A binder at this site has to reconcile several kinds of chemistry. The target, a bacterial protein of the nuclear transport factor 2 family, presents charged side chains and glutamines beside aromatic and aliphatic ones. An antibody must cover the greasy parts while finding partners for the polar groups it shields from water.

Target sequence, possibly one domain of the protein: MIENDADEIGRFMADDWTIVGSDGSIGDKATFLGLVRSETLTHDVMESGDFNVRVYGDSAVVTSHGVSGGKYQGQPFREVERVSCVFVRQGGEWKCVLTHLSRIATSAPPNS

Starting antibody Fv: VH: EVQLVESGGGLVQPGGSLRLSCAASGYTFTSGYINWVRQAPGKGLEWVGDIYPKDGETNYNQNFKDRFTISRDKSKNTAYLQMNSLRAEDTAVYYCARFGLDRRTDEYKAYWGQGTLVTVSS VL: DIQMTQSPSSLSASVGDRVTITCRASESLSHLGINLLNWFQQKPGKAPKLLIYSASTLQSGVPSRFSGSGSGTDFTLTISSLQPEDFATYYCHQNLKPPQAFGQGTKVEIK

Folding the sequences together gives this model.
Amino acid sequence: MIENDADEIGRFMADDWTIVGSDGSIGDKATFLGLVRSETLTHDVMESGDFNVRVYGDSAVVTSHGVSGGKYQGQPFREVERVSCVFVRQGGEWKCVLTHLSRIATSAPPNS
Amino acid sequence: EVQLVESGGGLVQPGGSLRLSCAASGYTFTSGYINWVRQAPGKGLEWVGDIYPKDGETNYNQNFKDRFTISRDKSKNTAYLQMNSLRAEDTAVYYCARFGLDRRTDEYKAYWGQGTLVTVSS
Amino acid sequence: DIQMTQSPSSLSASVGDRVTITCRASESLSHLGINLLNWFQQKPGKAPKLLIYSASTLQSGVPSRFSGSGSGTDFTLTISSLQPEDFATYYCHQNLKPPQAFGQGTKVEIK
């Protein structure tokens, strides 16, 4: 999905969702969606693959390979990351409660 | 080009009400927040609150939550600041502002209106 | 809520002086590799003007004598050689999360 749609992104997140960035920062759902809504953080590339899903009752751990790109406070970025997500079943739906990013080393600085 | 124009300021008695307007143009109105920021004479900038025009969700500085309401009309590309139970301390220039990526220039920008003066005096 | 504290509240300086203004946030403004801290300049009777975003990135058209530094909770605006048009009030601003906040301002005046 390459549209900057905060409503669609938020539908998959639990209310207490957090994200751990590759720099070690921790953000909550309100902060992350606020940055998307303000167009402080925008995306023009969001791709994922290499999914590994492990289910433990009403919880699941998903790891994947992610590529994202766009603008963050006007600065272009392009990241290749190992992504871990924890999902729990809430009201019959799977909601993400945690996203953890780990940057896969690349040779190019994000500058486009 | 992005433009924000405030209107509706004026003289009002303590206890009165006033509604300010922020007319927006030059971008997709539902993209990004409209912020209200005020500045009392000789004082610093004070964030009042914001609204996300797509769904009308608002955030407020807690100092104003009970007396001020932010709304919008998407058909008019306009945000509003409704101020009730006004006090002398509410005398200020009120700005609307947009902070974020300007898709026209592909650069982070801050757009402010010219401000509208509200004077609360007996 | 994030509190923003600027220092000094005012200063007097001469044309050509180096000026340093500091800003401290009550919690880190670093999020996913970016510091969500802006610097604004305001002249009397005018709306604020963005000088620096992301703590250190200069807005287009802003003279290179302005620079920003710092990360996390502590930030600095520097004017390397003060010019007559730089006499104004300067504000730091966090836009990481609501409620947004400005510092109290620093008024830079002619000595």
């Amino acid at each position: 999905m390459i549209e900057n749609d905060a409503d669609e992104i938020g539908r998959f997140m639990a209310d207490d969702w957090t994200i751990v960035g590759s720099d070690g920062s921790i953000g909550d759902k309100a902060t992350f969606l606020g940055l998307v809504r303000s167009e402080t953080l925008t995306h023009d590339v969001m791709e994922s693959g290499d999914f590994n899903v492990r289910v433990y009752g009403d919880s699941a751990v998903v790891t994947s390979h992610g590529v994202s790109g766009g603008k963050y406070q006007g600065q272009p970025f392009r990241e290749v990351e190992r992504v871990s997500c924890v999902f729990v079943r809430q009201g019959g739906e799977w909601k993400c409660v945690l996203t953890h990013l780990s940057r896969i080393a690349t040779s190019a600085p994000p500058n486009s | 080009e992005v433009q924000l124009v405030e209107s509706g300021g004026g003289l009002v008695q303590p206890g009165g009400s006033l509604r300010l307007s922020c007319a927006a143009s030059g971008y997709t109105f539902t993209s990004g927040y409209i912020n209200w920021v005020r500045q009392a004479p000789g004082k610093g900038l004070e964030w009042v609150g914001d609204i996300y025009p797509k769904d009308g969700e608002t955030n407020y500085n807690q100092n104003f939550k009970d007396r001020f309401t932010i709304s919008r009309d998407k058909s008019k590309n306009t945000a509003y600041l409704q101020m009730n139970s006004l006090r002398a301390e509410d005398t200020a220039v009120y700005y609307c502002a947009r902070f974020g990526l300007d898709r026209r220039t592909d650069e982070y920008k801050a757009y402010w209106g010219q401000g509208t003066l509200v004077t609360v005096s007996s | 809520d994030i509190q923003m504290t600027q220092s000094p509240s005012s200063l007097s300086a001469s044309v050509g002086d180096r000026v340093t203004i500091t800003c401290r946030a009550s919690e880190s403004l670093s999020h996913l590799g970016i510091n969500l801290l802006n610097w604004f300049q305001q002249k009397p009777g005018k709306a604020p003007k963005l000088l620096i975003y992301s703590a250190s990135t200069l807005q287009s058209g802003v003279p290179s004598r302005f620079s920003g530094s710092g990360s996390g909770t502590d930030f600095t605006l520097t004017i390397s050689s003060l010019q007559p048009e730089d006499f104004a009030t300067y504000y730091c601003h966090q836009n990481l999360k609501p409620p947004q906040a400005f510092g109290q301002g620093t008024k830079v005046e002619i000595k």

All structures and binding changes here are predictions from a computational model, not experimental observations. Antibody residues carry VH or VL and are numbered sequentially along each chain. Each mutant is made from, and compared with, the baseline, meaning the best design so far.

## Mutant 1

What happens when VL H31L puts leucine in CDR-L1?

Prediction: The mutant is expected to be a stronger binder. The histidine lies against target T31 and L35 and hydrogen-bonds to target Y72 through both side chain and backbone. Leucine keeps the backbone bond and rests on target G27 instead. Elsewhere, VH L101 loses its backbone bond to target E39, and VL L36 loosens from target L35.

A gain despite these losses suggests that a nonpolar side chain suits the surface exposed at the glycine. VL H31L is carried forward.

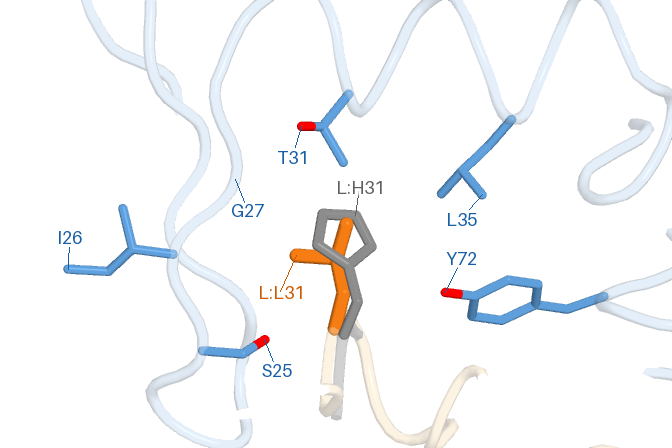
VL H31L near target G27, T31, L35 and Y72, with the old side chain gray, the new one orange and target residues blue. Dashes in these pictures mark polar contacts in a single prediction; some don't hold up in repeat predictions, and the text doesn't count them.

## Mutant 2

How do the amides of VL L36N/S54Q fare in CDR-L1 and CDR-L2?

Prediction: Together they are expected to hurt. VL L36 only grazes the target, whereas asparagine hydrogen-bonds to target Y72. VL S54 bonds to target Q73; glutamine reaches the backbone of target Y72, holds Q73 through its own backbone, and lies against Q73 and Q75. VH L101 regains its bond to target E39, while VL T57 loses its bond to target Q75.

The new bonds may not repay the cost of stripping water from the amides. The baseline stands.

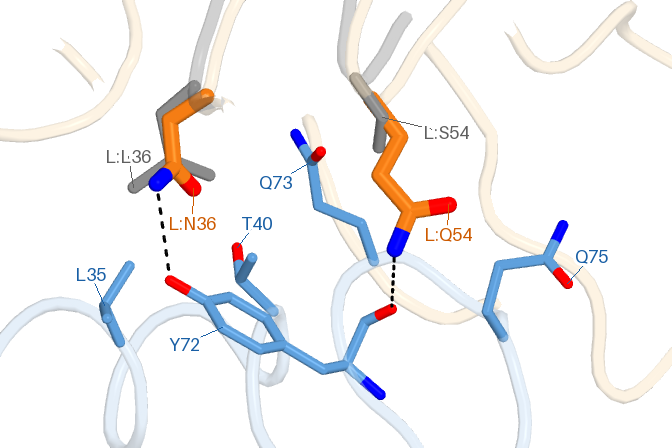
VL L36N/S54Q beside target L35, Y72, Q73 and Q75.

## Mutant 3

What does VL T57I do in CDR-L2?

Prediction: Affinity is expected to stay about level. Threonine hydrogen-bonds to target Q75, and isoleucine, also branched but without a hydroxyl, leans on the same residue. The two kinds of contact appear interchangeable here, and the substitution is not adopted.

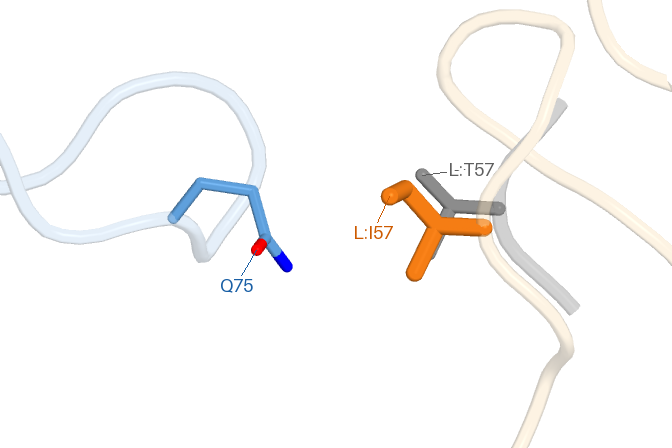
VL T57I next to target Q75.

## Mutant 4

What follows from VL L32F/L96I, in CDR-L1 and CDR-L3?

Prediction: Little change in binding is expected. VL L32 sits against target I19, F32 and Y72, with its backbone bonded to target S25. Phenylalanine preserves all this and also reaches target G21. At VL 96, packing against target T31 gives way to a backbone hydrogen bond. VL Y53 and T57 lose their contacts with target Q73 and Q75, respectively.

The hydrophobic patch seems to have room for a ring, but the baseline is unchanged.

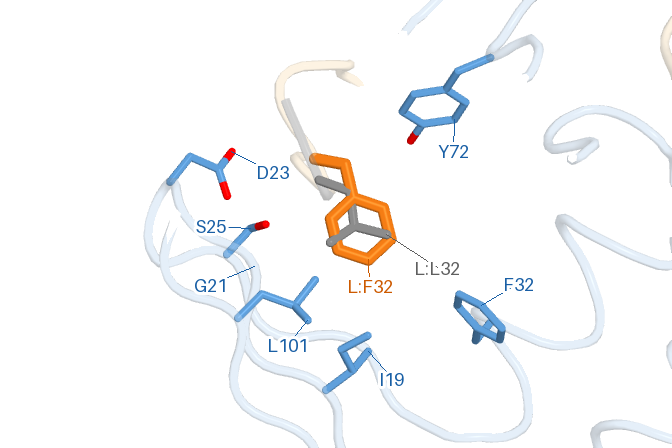
VL L32F among target I19, G21, S25, F32 and Y72.

## Mutant 5

What about VL L32M/L96Q at the same positions?

Prediction: Computed affinity falls. Methionine retains the contacts with target S25, F32 and Y72 but no longer rests on I19. Glutamine only brushes target T31, where leucine was seated, and VL L31 comes away from target G27. Looser nonpolar packing is a plausible cause, though neither substitution can be blamed alone. Both are dropped.

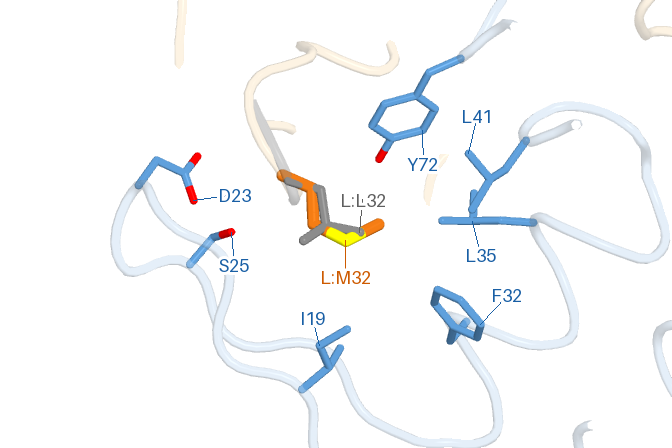
VL L32M with target I19, S25, F32 and Y72.

## Mutant 6

How does VH Y33A/Y108R, in CDR-H1 and CDR-H3, combine with VL L31I/L96I?

Prediction: This mutant is expected to be a weaker binder. VH Y33 covers target R37 and S38, whereas alanine offers a backbone bond to R37. VH Y108 lies on target Q73, and arginine instead hydrogen-bonds to target S38, T40 and Q73. Isoleucine at VL 31 keeps the bond to target Y72 but moves from G27 to T31 and L35. At VL 96, isoleucine scarcely reaches target T31.

The whole antibody shifts. New contacts include a salt bridge from VL K97 to target D28, but VL L32 lets go of target S25 and F32, and VH L101 lifts off target E39. Those losses may outweigh the added polar bonds. Nothing is kept.

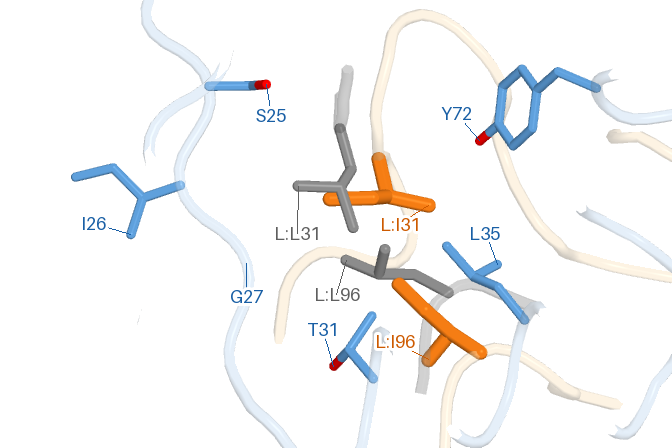
VL L31I/L96I near target G27, T31, L35 and Y72.

## Mutant 7

What comes of VH Y33F/L101Y/R103H with VL I34T, spanning CDR-H1, CDR-H3 and CDR-L1?

Prediction: Modelled affinity hardly moves. Phenylalanine covers target R37 and S38 as tyrosine does, suggesting that the hydroxyl is dispensable. Tyrosine at VH 101 leaves target E39 to bond with K71 and lie against K71 and G74. Histidine gives up the salt bridge between VH R103 and target E39. Threonine, like isoleucine, rests on target Y72, although VL L32 loses that contact. Gains and losses may cancel, and the baseline stays.

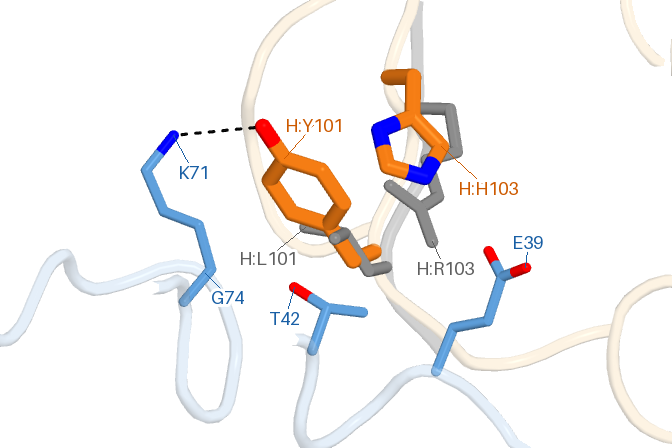
VH L101Y/R103H around target E39, K71 and G74.

## Mutant 8

Does VL K97R in CDR-L3 make a difference?

Prediction: It is expected neither to help nor to hurt. Lysine and arginine are both positive, and both merely skim target T31, so the interface probably changes little. Lysine remains.

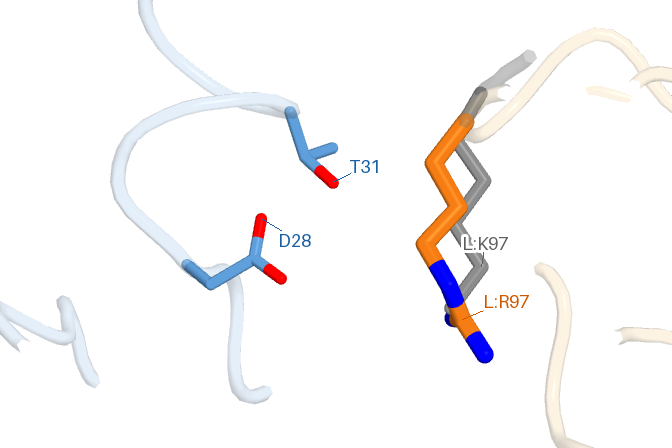
VL K97R near target D28 and T31.

## Mutant 9

What is the effect of VH Y52E in CDR-H2 with VL K97L in CDR-L3?

Prediction: Computed affinity falls sharply. In the baseline, VH Y52 lies against target R37, while VL K97 is peripheral. The mutant has no reliable modelled placement, so its contacts are unknown. Glutamate might seem a natural partner for arginine, but it removes a broad ring and adds negative charge near VH D55 and E57. That is a possible cause, not separable from the VL substitution. The pair is discarded.

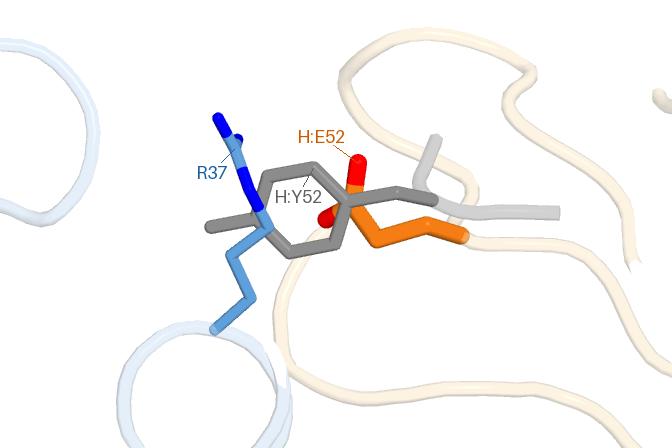
VH Y52E with target R37.

## Mutant 10

How does CDR-L1 respond to VL L31K/L32I?

Prediction: A much weaker binder is expected. The baseline leucines cover target G27 and the patch around target F32, and their backbones bond to target Y72 and S25. How the mutant sits is uncertain. Lysine could bring charge onto a poorly hydrated surface, and isoleucine, branching closer to the backbone, could distort the loop. Both leucines stay.

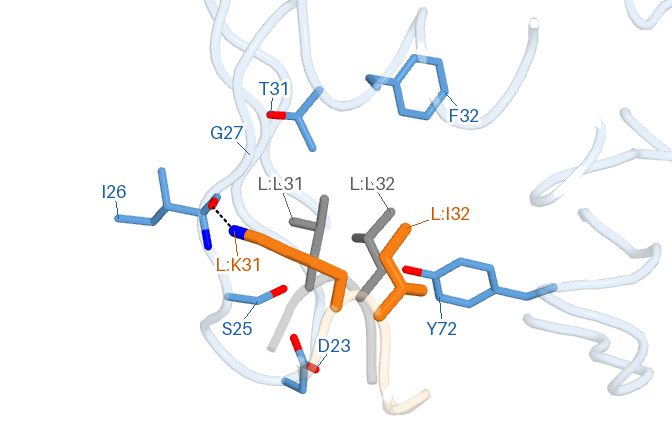
VL L31K/L32I by target S25, G27, F32 and Y72.

## Mutant 11

What do the tyrosines of VH R103Y and VL S54Y bring to CDR-H3 and CDR-L2?

Prediction: They are expected to hurt badly. They replace an arginine paired with target E39 and a serine bonded to target Q73, and no dependable bound structure emerges. Mutant 7 loses the same salt bridge without a net penalty, so that loss may not be the explanation. Crowding by either ring is possible. Neither is retained.

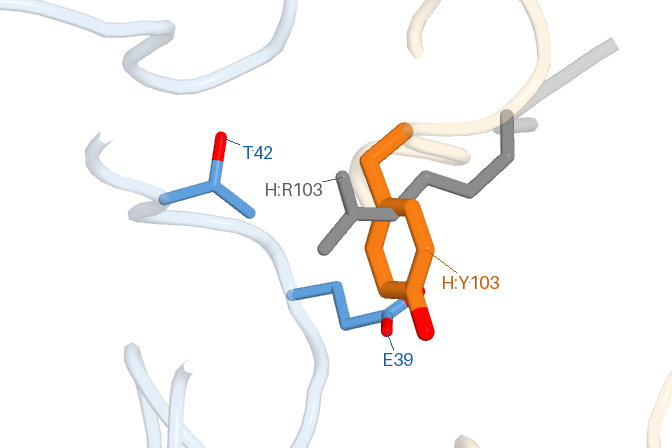
VH R103Y near target E39 and T42, with the mutant laid onto the baseline's pose.

## Mutant 12

What results from VH D106G in CDR-H3 together with VL G33S/I34T/T57I?

Prediction: Modelled affinity rises. VH D106 packs against target K71 and forms a salt bridge with it; glycine holds that residue through a backbone hydrogen bond. Serine at VL 33 keeps glycine's backbone bond to target D23. Threonine at VL 34 stays on target Y72, and isoleucine at VL 57 again trades a bond to target Q75 for packing. VL L36 settles onto target L35 as VL L32 leaves target Y72.

VL T57I is neutral alone and VL I34T appears in a neutral combination, but the contacts do not reveal what produces this gain. All four substitutions enter the baseline.

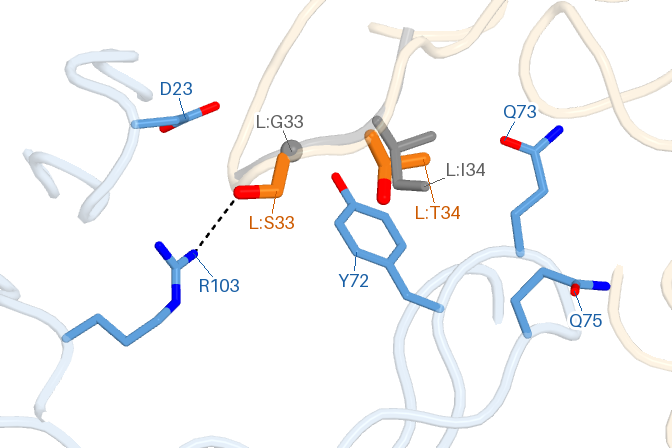
VL G33S/I34T beside target D23 and Y72.

## Mutant 13

Where does VH S31R/K54Y, in CDR-H1 and CDR-H2, lead?

Prediction: The pair is expected to help. Serine hydrogen-bonds to target E39, and arginine lies against it instead. Lysine's salt bridge to target D5 disappears, with tyrosine only grazing target D7.

Positive charge near target E39 may be favorable even without a salt bridge, and the lysine's ion pair may have been worth little. The contacts alone do not settle it. Both substitutions are carried forward.

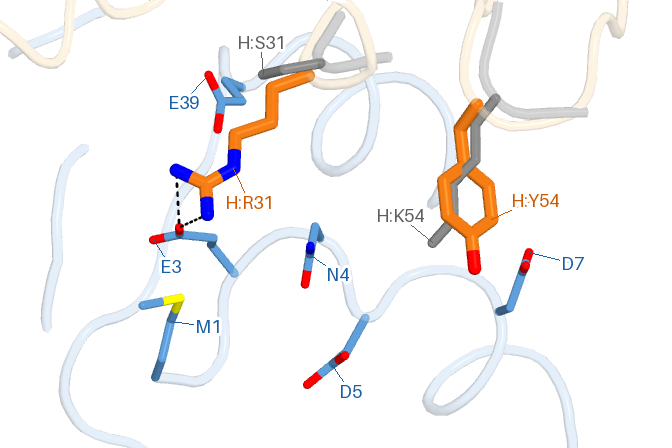
VH S31R/K54Y with target D5, D7 and E39.

## Mutant 14

What does VL S30H change in CDR-L1?

Prediction: Computed affinity is about the same. Serine sits just at the edge of target D23 and S25, while histidine reaches far enough to hydrogen-bond to D23. That bond probably just replaces one with water. The baseline keeps serine.

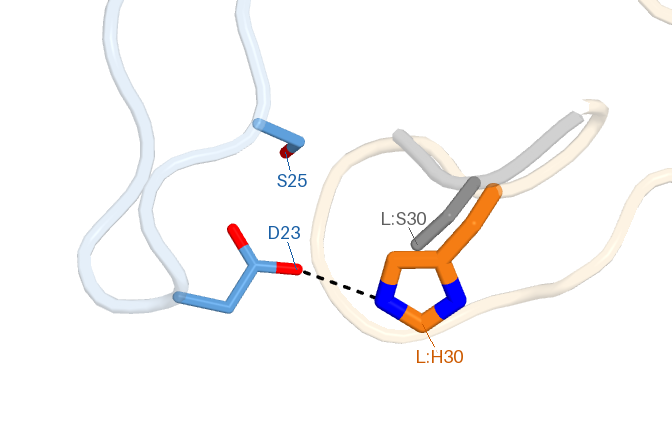
VL S30H near target D23 and S25.

## Mutant 15

How does VL L32Q fare in CDR-L1?

Prediction: It is expected to be a far weaker binder. Glutamine keeps the backbone bond to target S25 and adds one to target D23, but loses leucine's packing against target F32. Neighboring VL L31 also slips off target G27.

As a lone substitution, this gives direct evidence about the position. An amide apparently cannot stand in for a hydrocarbon on this patch, in keeping with the tolerance for phenylalanine in mutant 4. Leucine is retained.

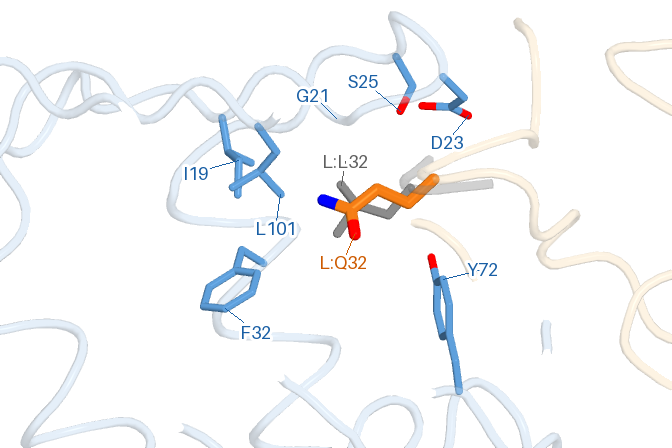
VL L32Q among target D23, S25, F32 and Y72.

## Mutant 16

What happens with VH R31D/L101R/G106T/Y108S, across CDR-H1 and CDR-H3?

Prediction: Modelled affinity drops steeply. In the baseline, VH R31 and L101 lie against target E39, with L101 also bonding to its backbone and touching target T42. VH G106 bonds to target K71, and VH Y108 covers target Q73.

The mutant cannot be placed with confidence. Aspartate could repel target E39, arginine could clash electrostatically with target K71, threonine could constrain the loop, and serine removes a ring. Their shares cannot be separated, and none is kept.

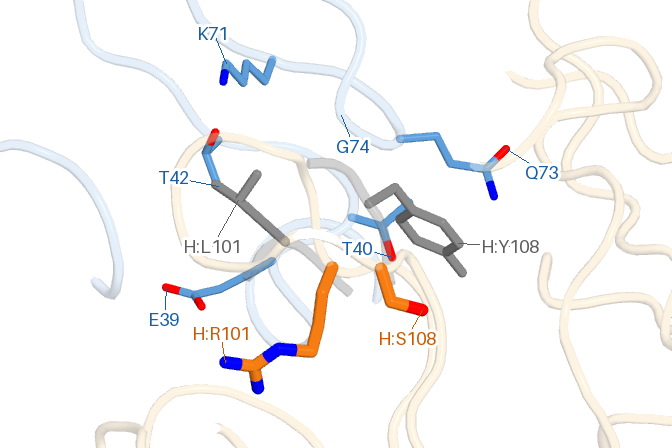
VH L101R/Y108S near target E39, T42, K71 and Q73, with the mutant laid onto the baseline's pose.

## The resulting design

Mutant 13 is the best overall, carrying VH S31R/K54Y/D106G and VL H31L/G33S/I34T/T57I. It is predicted to bind much more strongly than the starting antibody, and its interface is modelled with confidence.

Final sequences: VH: EVQLVESGGGLVQPGGSLRLSCAASGYTFTRGYINWVRQAPGKGLEWVGDIYPYDGETNYNQNFKDRFTISRDKSKNTAYLQMNSLRAEDTAVYYCARFGLDRRTGEYKAYWGQGTLVTVSS VL: DIQMTQSPSSLSASVGDRVTITCRASESLSLLSTNLLNWFQQKPGKAPKLLIYSASILQSGVPSRFSGSGSGTDFTLTISSLQPEDFATYYCHQNLKPPQAFGQGTKVEIK

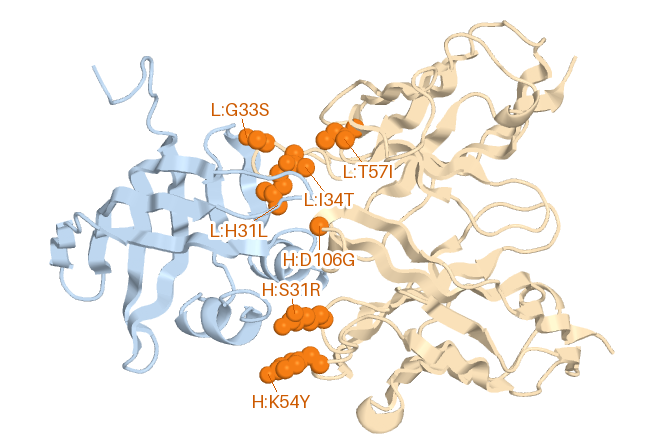
The final complex, with the target pale blue, the antibody pale orange and side chains that differ from the start as orange spheres.

## What this target wants

The predictions most clearly favor nonpolar side chains in CDR-L1: leucine at VL 31 against target G27, and leucine at VL 32 against target F32, where phenylalanine also seems acceptable. The backbones of VL 31, 32 and 33 secure the loop to target Y72, S25 and D23.

On the VH side, the favored design holds target R37 with the rings of VH Y33 and Y52, the backbone of VH G32 and the charge of VH E57. It surrounds target E39 with VH R31, R98, L101 and R103. Target Q73 receives packing from VH Y108 and VL L36 and Y53, and hydrogen bonds from the compact VL N38 and S54. Support for these choices comes from modelled contacts and combined substitutions, so it is less direct. VL 30, 57 and 97 each tolerate the alternative tried alone.

The predictions argue against glutamine at VL 32 and, more tentatively, against charge at VL 31, bulk at VL 54, and replacing the rings at VH 33, 52 and 108 with small or charged residues. Above all, they discourage giving up nonpolar packing in CDR-L1 merely to add hydrogen bonds.